# Reshaping a minibinder for a DUF1844 protein

Our target was the DUF1844 domain-containing protein from Ferrimicrobium.

Target sequence: MPAEDEKILQLQQELLNADPATIVANHAYGLFELAGLYLGATPPRLNDASLAIDAFAGMLSAIEDRLGDVGEPLQDGLRQLQAAFIQVAKLDHEPNRTPPMTPNSSASD

Starting minibinder: MSERRGDILLSNRGYRRIIRAYFRSQRELLEKLRKGAKEKGADPEVLEFIERQMKIMEERKKAYEEEFKELD

Folding the sequences together gives this model.
Amino acid sequence: MPAEDEKILQLQQELLNADPATIVANHAYGLFELAGLYLGATPPRLNDASLAIDAFAGMLSAIEDRLGDVGEPLQDGLRQLQAAFIQVAKLDHEPNRTPPMTPNSSASD
Amino acid sequence: MSERRGDILLSNRGYRRIIRAYFRSQRELLEKLRKGAKEKGADPEVLEFIERQMKIMEERKKAYEEEFKELD
């Protein structure tokens, strides 16, 4: 067995020893972050955000009660993303923008 | 320029709370993975990989916190 395969197996074993609710919660947080990134893009990537939000919602609908203490924050995050989607979609359909200074764009390099 | 679209979400106090919870959860997971690997005598490259993921996570968290501060 190649040495790289042994290192992969060691990492996989640590994942198997970790709490599955913690692992799954981190994937849910990942979908939350991904949706936020698409909503915050310039221009916003609304179809991609919608995909991430729908995946996040479906995941929480199925298993939120099995995520312990993080279930409530994640459900709150879903509500925040859904509200933000509506706000961003409304502004994006009015493509009139006045370009103020862009300090946040510079900061995000 | 639609740099303001993301400001709606990044300025929201509830959103920021959840982003912080995300990084707290990732840190806890990565710390547990490192501890388990170390206890089992994992190859040093496995430990270094986990530690690189922790460093990347902290840099991402810092970038969010800087963005939050600039929008306040």

Every structure and binding outcome here was predicted by computer rather than measured.

## 1. R4T/K40R

We began in the binder's loops, where Arg4 had no steady partner and Lys40 formed a salt bridge with target Glu14. In this variant, predicted binding was stronger than at the start, making it our baseline. Arg40 kept the bridge and also reached target Asn17, so its broader charged tip may have helped, though Thr4 came along too.

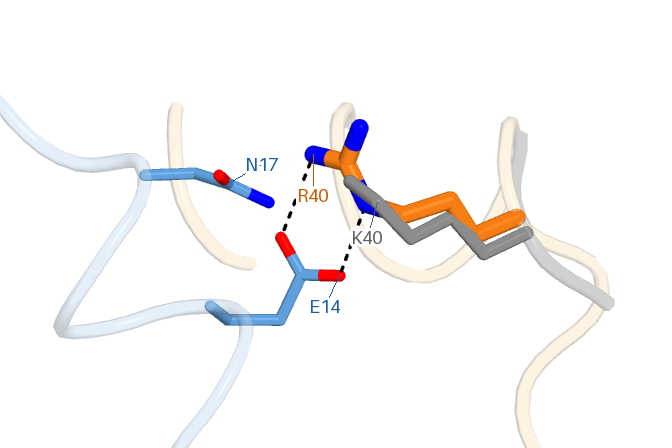
K40R, with the old side chain gray, the new one orange, and target Glu14 and Asn17 blue. Dashes in these pictures mark polar contacts in a single prediction; some don't hold up in repeat predictions, and the text doesn't count them.

## 2. L33A/Y64H

Binder Leu33, in helix 2, rested against target Glu14 and Leu15, while Tyr64, in helix 3, hydrogen-bonded to target Glu33. The variant was predicted to bind far less strongly than the baseline. No reliable complex emerged, but shortening both side chains plausibly cost packing and the hydrogen bond.

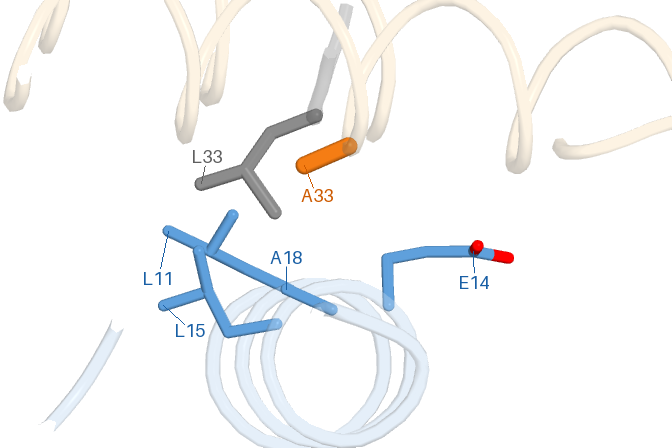
L33A beside target Leu11, Glu14, Leu15 and Ala18.

## 3. A21I/A37R/A42Y

On binder helix 2, Ala21 touched target Tyr29, and Ala37 sat against target Glu14 with a backbone hydrogen bond. Loop residue Ala42 grazed target Gln10. This variant bound far worse, by prediction. It could not be placed with confidence, perhaps because larger side chains crowded a close fit.

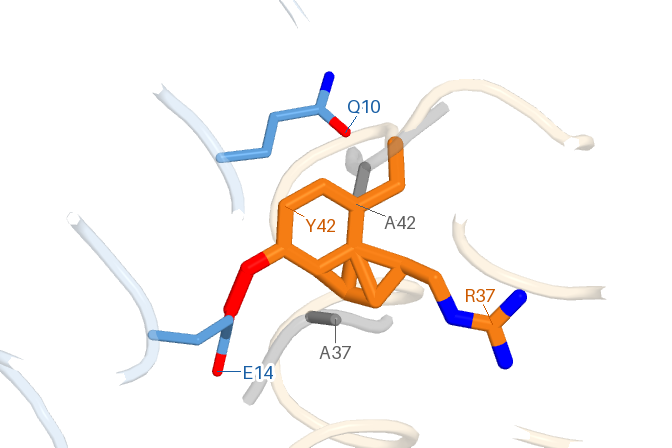
A37R and A42Y near target Gln10 and Glu14.

## 4. A37L/R60I

Binder Ala37, beside target Glu14, changed again, now with helix 3's Arg60, a salt-bridge partner of target Glu33. Here the modelled association was far weaker than the baseline's. The binding geometry was uncertain; either added bulk or the lost charge could have been responsible.

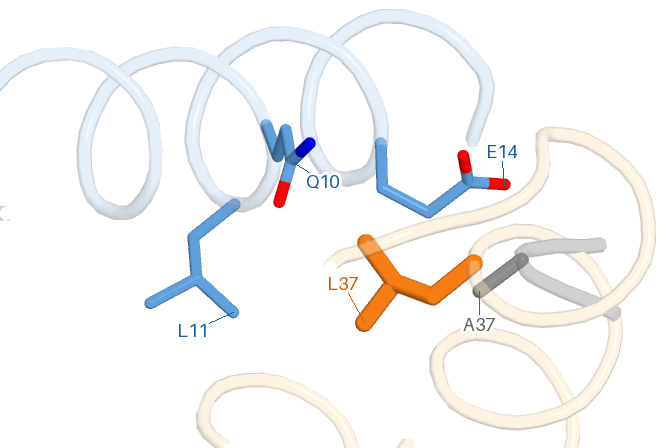
A37L beside target Gln10, Leu11 and Glu14.

## 5. A42Q/V46Y

Binder Ala42 skimmed target Gln10, and Val46, in helix 3, nestled among target Lys7, Gln10 and Leu11. The variant was computed to bind far less strongly. Gln42 gained hydrogen bonds to target Gln13 and Glu14, but Tyr46 traded target Lys7 for Glu14, and binder Asp43 approached target Glu6. Shifted packing and like-charge repulsion may have outweighed the gains.

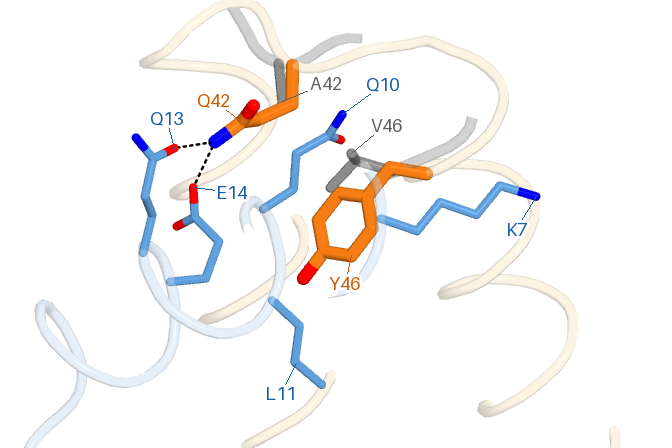
A42Q/V46Y with target Lys7, Gln10, Leu11, Gln13 and Glu14.

## 6. L9A/V46Y

The same Val46 swap, beside target Leu11, now came with trimming of helix 1's Leu9, which touched target Gly36 and Leu39. The variant bound far worse in the prediction and found no dependable placement. Tyr46 was the shared suspect, although it was never tested alone.

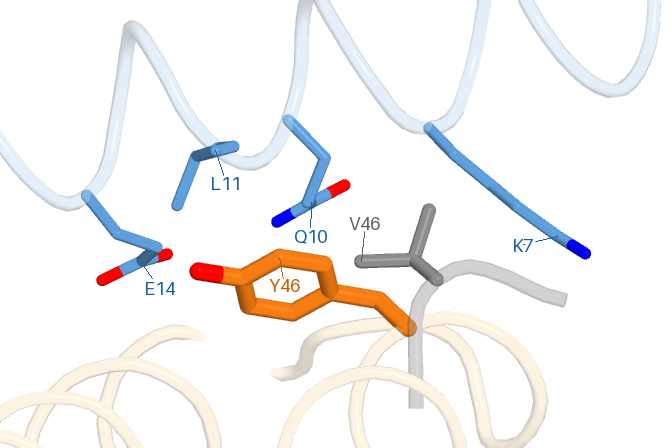
V46Y among target Lys7, Gln10, Leu11 and Glu14.

## 7. A21G

This swap removed the methyl group that binder Ala21 rested on target Tyr29. The predicted hold on the target was stronger, giving us a new baseline. Gly21 only brushed the ring. Perhaps the helix settled more comfortably, but the contacts did not explain the gain.

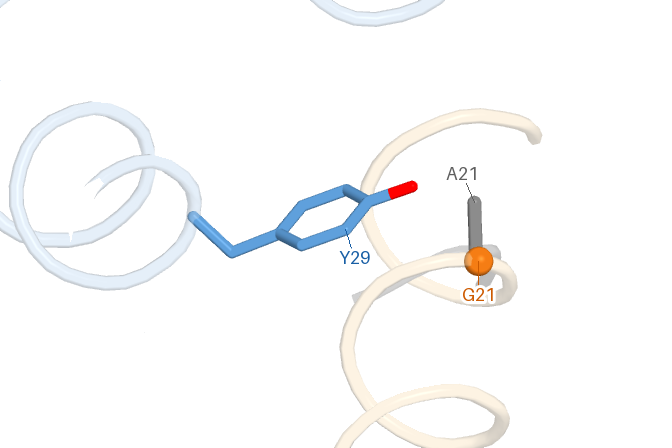
A21G beside target Tyr29.

## 8. S2R/R40K

In the binder's loops, Ser2 had no lasting contact, while Arg40 engaged target Glu14 and Asn17. The variant was predicted to bind less strongly than the baseline. Lys40 kept the salt bridge but missed Asn17, and binder Ala37 lost its backbone hydrogen bond. That again suggested a preference for arginine at 40, without isolating it.

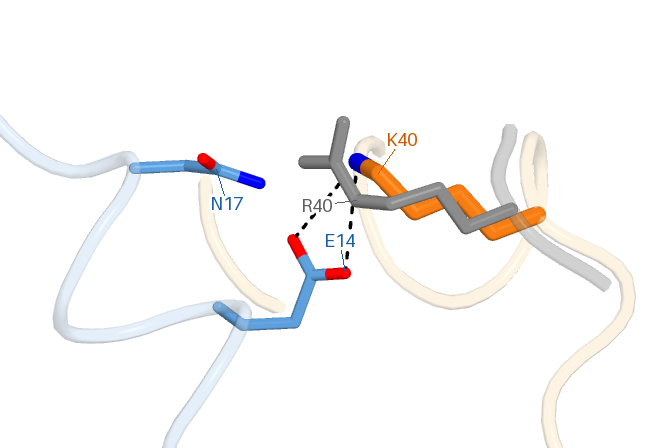
R40K with target Glu14 and Asn17.

## 9. N12Q/G36I

Binder loop residue Asn12 lightly touched target Gln80, and helix 2's Gly36 grazed target Glu14. This variant was expected to bind far worse. With no trustworthy complex, we could only suspect that branched isoleucine needed more room than glycine had occupied.

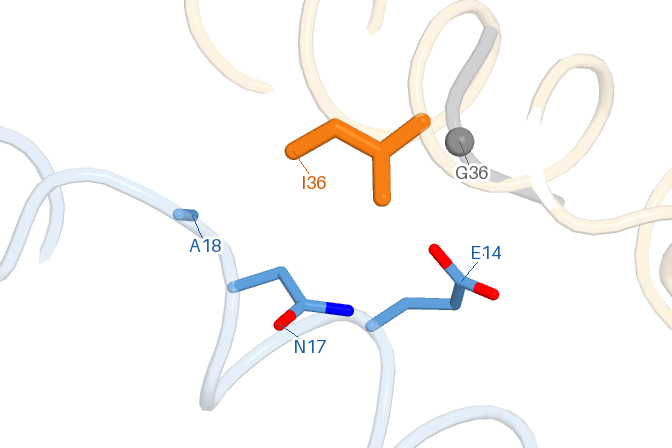
G36I near target Glu14, Asn17 and Ala18.

## 10. Y15S/L29K/Y64F

On binder helix 2, Tyr15 leaned on target Phe32, and Leu29 on target Thr22 and Ile23. Binder Tyr64 hydrogen-bonded to target Glu33. In this variant, the computed interaction was far weaker, and its geometry was unresolved. Losing an aromatic ring, putting charge into a packed site and removing a bonding hydroxyl could each have hurt.

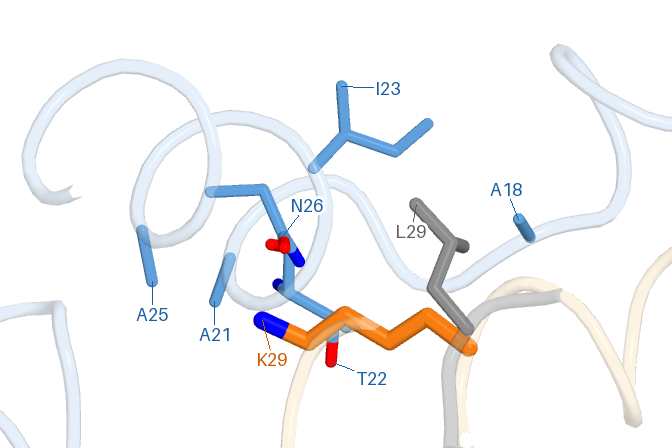
L29K, laid onto the earlier design's pose, with target Ala18, Ala21, Thr22, Ile23, Ala25 and Asn26.

## 11. S25N/K32Q/A42N

In binder helix 2, Ser25 hydrogen-bonded to target Asn26 and touched Tyr29. Binder Lys32 had no steady partner, and Ala42 hardly reached target Gln10. The variant was predicted to bind more strongly and became the baseline. Asn25 and Gln32 hydrogen-bonded to the target backbone at Thr22 and Asp19, respectively, while Asn42 made no lasting contact. Those amide bonds to the backbone may have outweighed losses elsewhere, including binder Ala37's hold on target Glu14.

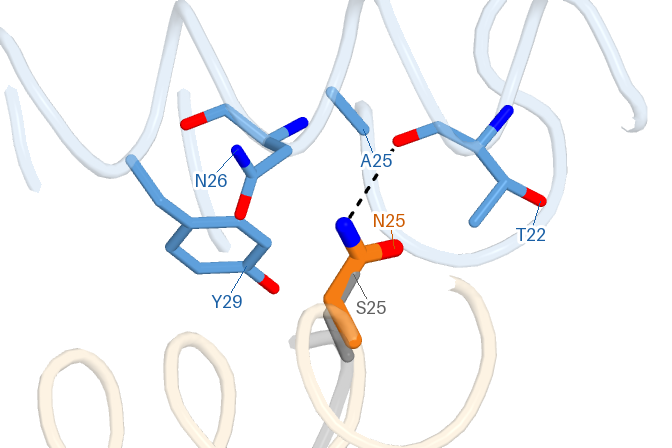
S25N with target Thr22, Ala25, Asn26 and Tyr29.

## 12. I18Q/A37K

Binder Ile18, in helix 2, lay against target Tyr29, Phe32, Pro73 and Gly77; binder Ala37 now only skimmed target Glu14. The variant bound far worse, as modelled. Gln18 hydrogen-bonded to the backbone of target Pro73 but left Tyr29, and Lys37 hydrogen-bonded to target Gln10. These bonds may not have repaid the lost packing and the cost of stripping water from long polar side chains.

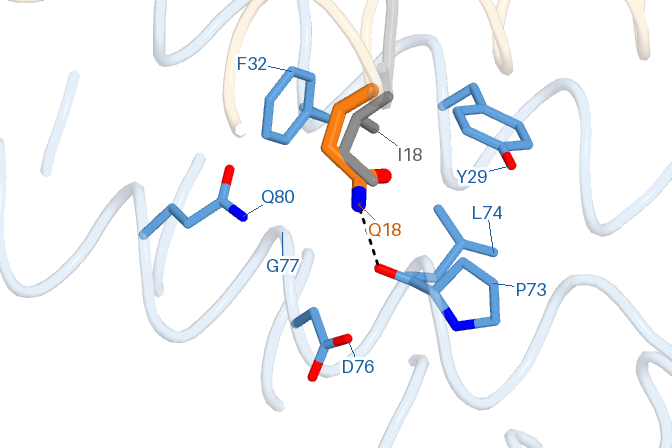
I18Q among target Tyr29, Phe32, Pro73, Leu74, Asp76, Gly77 and Gln80.

## 13. G14I/I18T

Binder Ile18, against the target's aromatic rings, changed again, together with Gly14, which sat a turn earlier and grazed target Gln80. In this variant, predicted binding was stronger, and both swaps stayed. Ile14 packed against target Asp76 and Gln80, and binder Asn12 also engaged Gln80. Thr18, branched like isoleucine, retained target Tyr29 and Phe32. The gain may have come from extending the interface while preserving that packing.

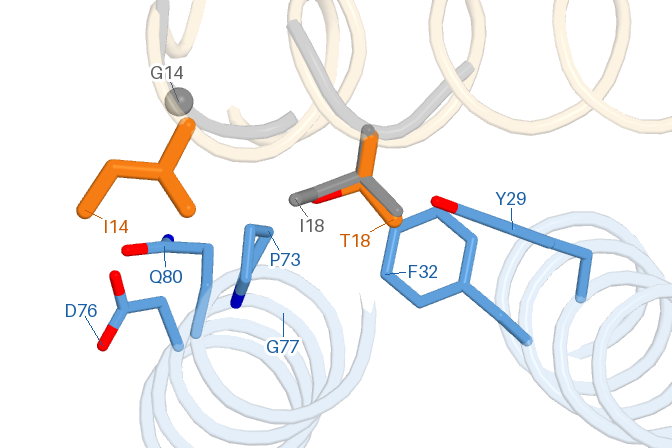
G14I/I18T with target Tyr29, Phe32, Pro73, Asp76, Gly77 and Gln80.

## 14. S2N/G6A

Binder Ser2 lacked a steady partner, and helix 1's Gly6 just reached target Gly40. The variant was computed to bind about as strongly as the baseline, which stood. Neither new residue added contact. Binder Arg5 stopped packing against target Leu91 and Asp92, apparently at little cost.

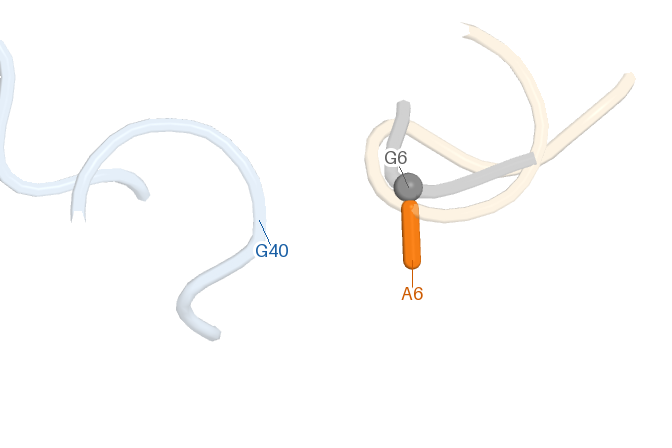
G6A beside target Gly40.

## 15. R5A/L9I

In binder helix 1, Arg5 stretched across target Pro44, Val88, Leu91 and Asp92, with a hydrogen bond to Leu91's backbone and a salt bridge to Asp92. Binder Leu9 touched target Gly36. The variant bound better, by prediction, and became the baseline. Ala5 retained only target Val88, Ile9 met target Leu39, and binder Ile19 gained target Glu33. Perhaps the flexible arginine had contributed less than its contacts suggested, though the swaps were not separated.

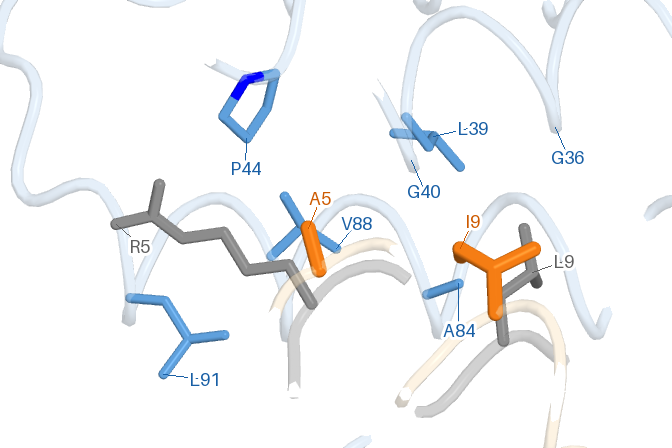
R5A/L9I with target Gly36, Leu39, Gly40, Pro44, Ala84, Val88 and Leu91.

## 16. S2N/I19M

Binder Ser2, still unengaged, changed alongside helix 2's Ile19, which rested on target Phe32 and Glu33. The modelled association was about as strong as before, so the baseline remained. Met19 kept the same partners, suggesting that either hydrophobic shape fitted.

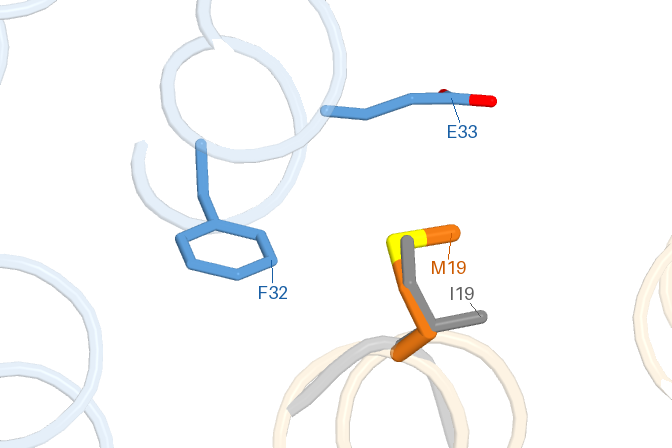
I19M beside target Phe32 and Glu33.

## 17. G6A/Q26E

Binder Gly6 grazed target Gly40, and helix 2's Gln26 grazed target Asn26. The variant was predicted to bind about as strongly as the baseline and was not kept. Ala6 now pressed against Gly40, while Glu26 stayed marginal, so both positions seemed tolerant of these modest swaps.

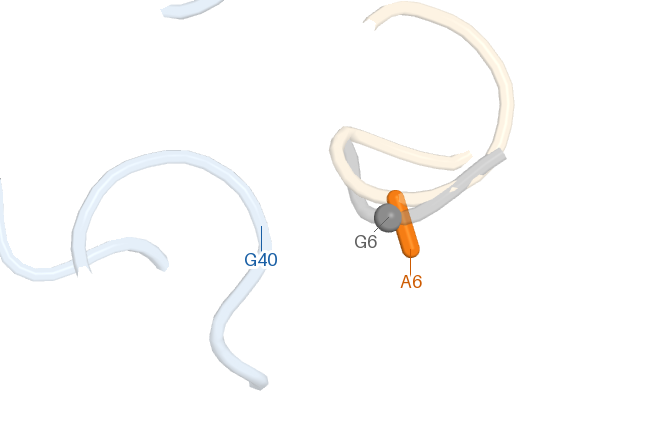
G6A next to target Gly40.

## What this target favored

The best design was variant 15, predicted to bind far better than the start, with a confidently modelled interface. It carried R4T/R5A/L9I/G14I/I18T/A21G/S25N/K32Q/K40R/A42N.

Final sequence: MSETAGDIILSNRIYRRTIRGYFRNQRELLEQLRKGAKERGNDPEVLEFIERQMKIMEERKKAYEEEFKELD

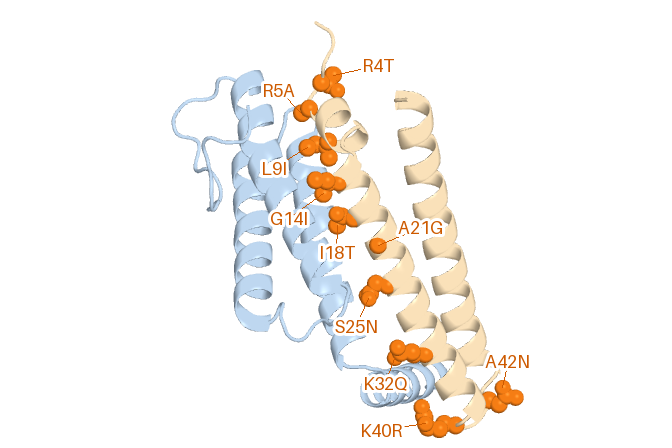
The final complex, with the target pale blue, the binder pale orange and side chains that differ from the start as orange spheres.

So what did the predictions favor? Binder helix 2 carried much of the interface. Tyr15, Thr18, Ile19 and Tyr22 covered the patch around target Tyr29 and Phe32, with glycine preferred at 21. Binder Ile14 and Arg17 met target Asp76, amides at 25 and 32 bonded to the target backbone, and leucines at 29 and 33 supplied packing.

The target's acids had complementary binder partners: Arg40 for Glu14, and Arg60 and Tyr64 for Glu33. Binder Val46, Phe49 and Ile50 gathered around target Leu11, while nonpolar Ala5 and Ile9 served on helix 1.

The predictions disfavored variants with bulk at binder positions 36, 37 or 46, glutamine at 18, lysine at 29, small residues at 9, 15 or 33, or replacements for Arg60 or Tyr64. All these warnings came from combined swaps, so each remained an inference.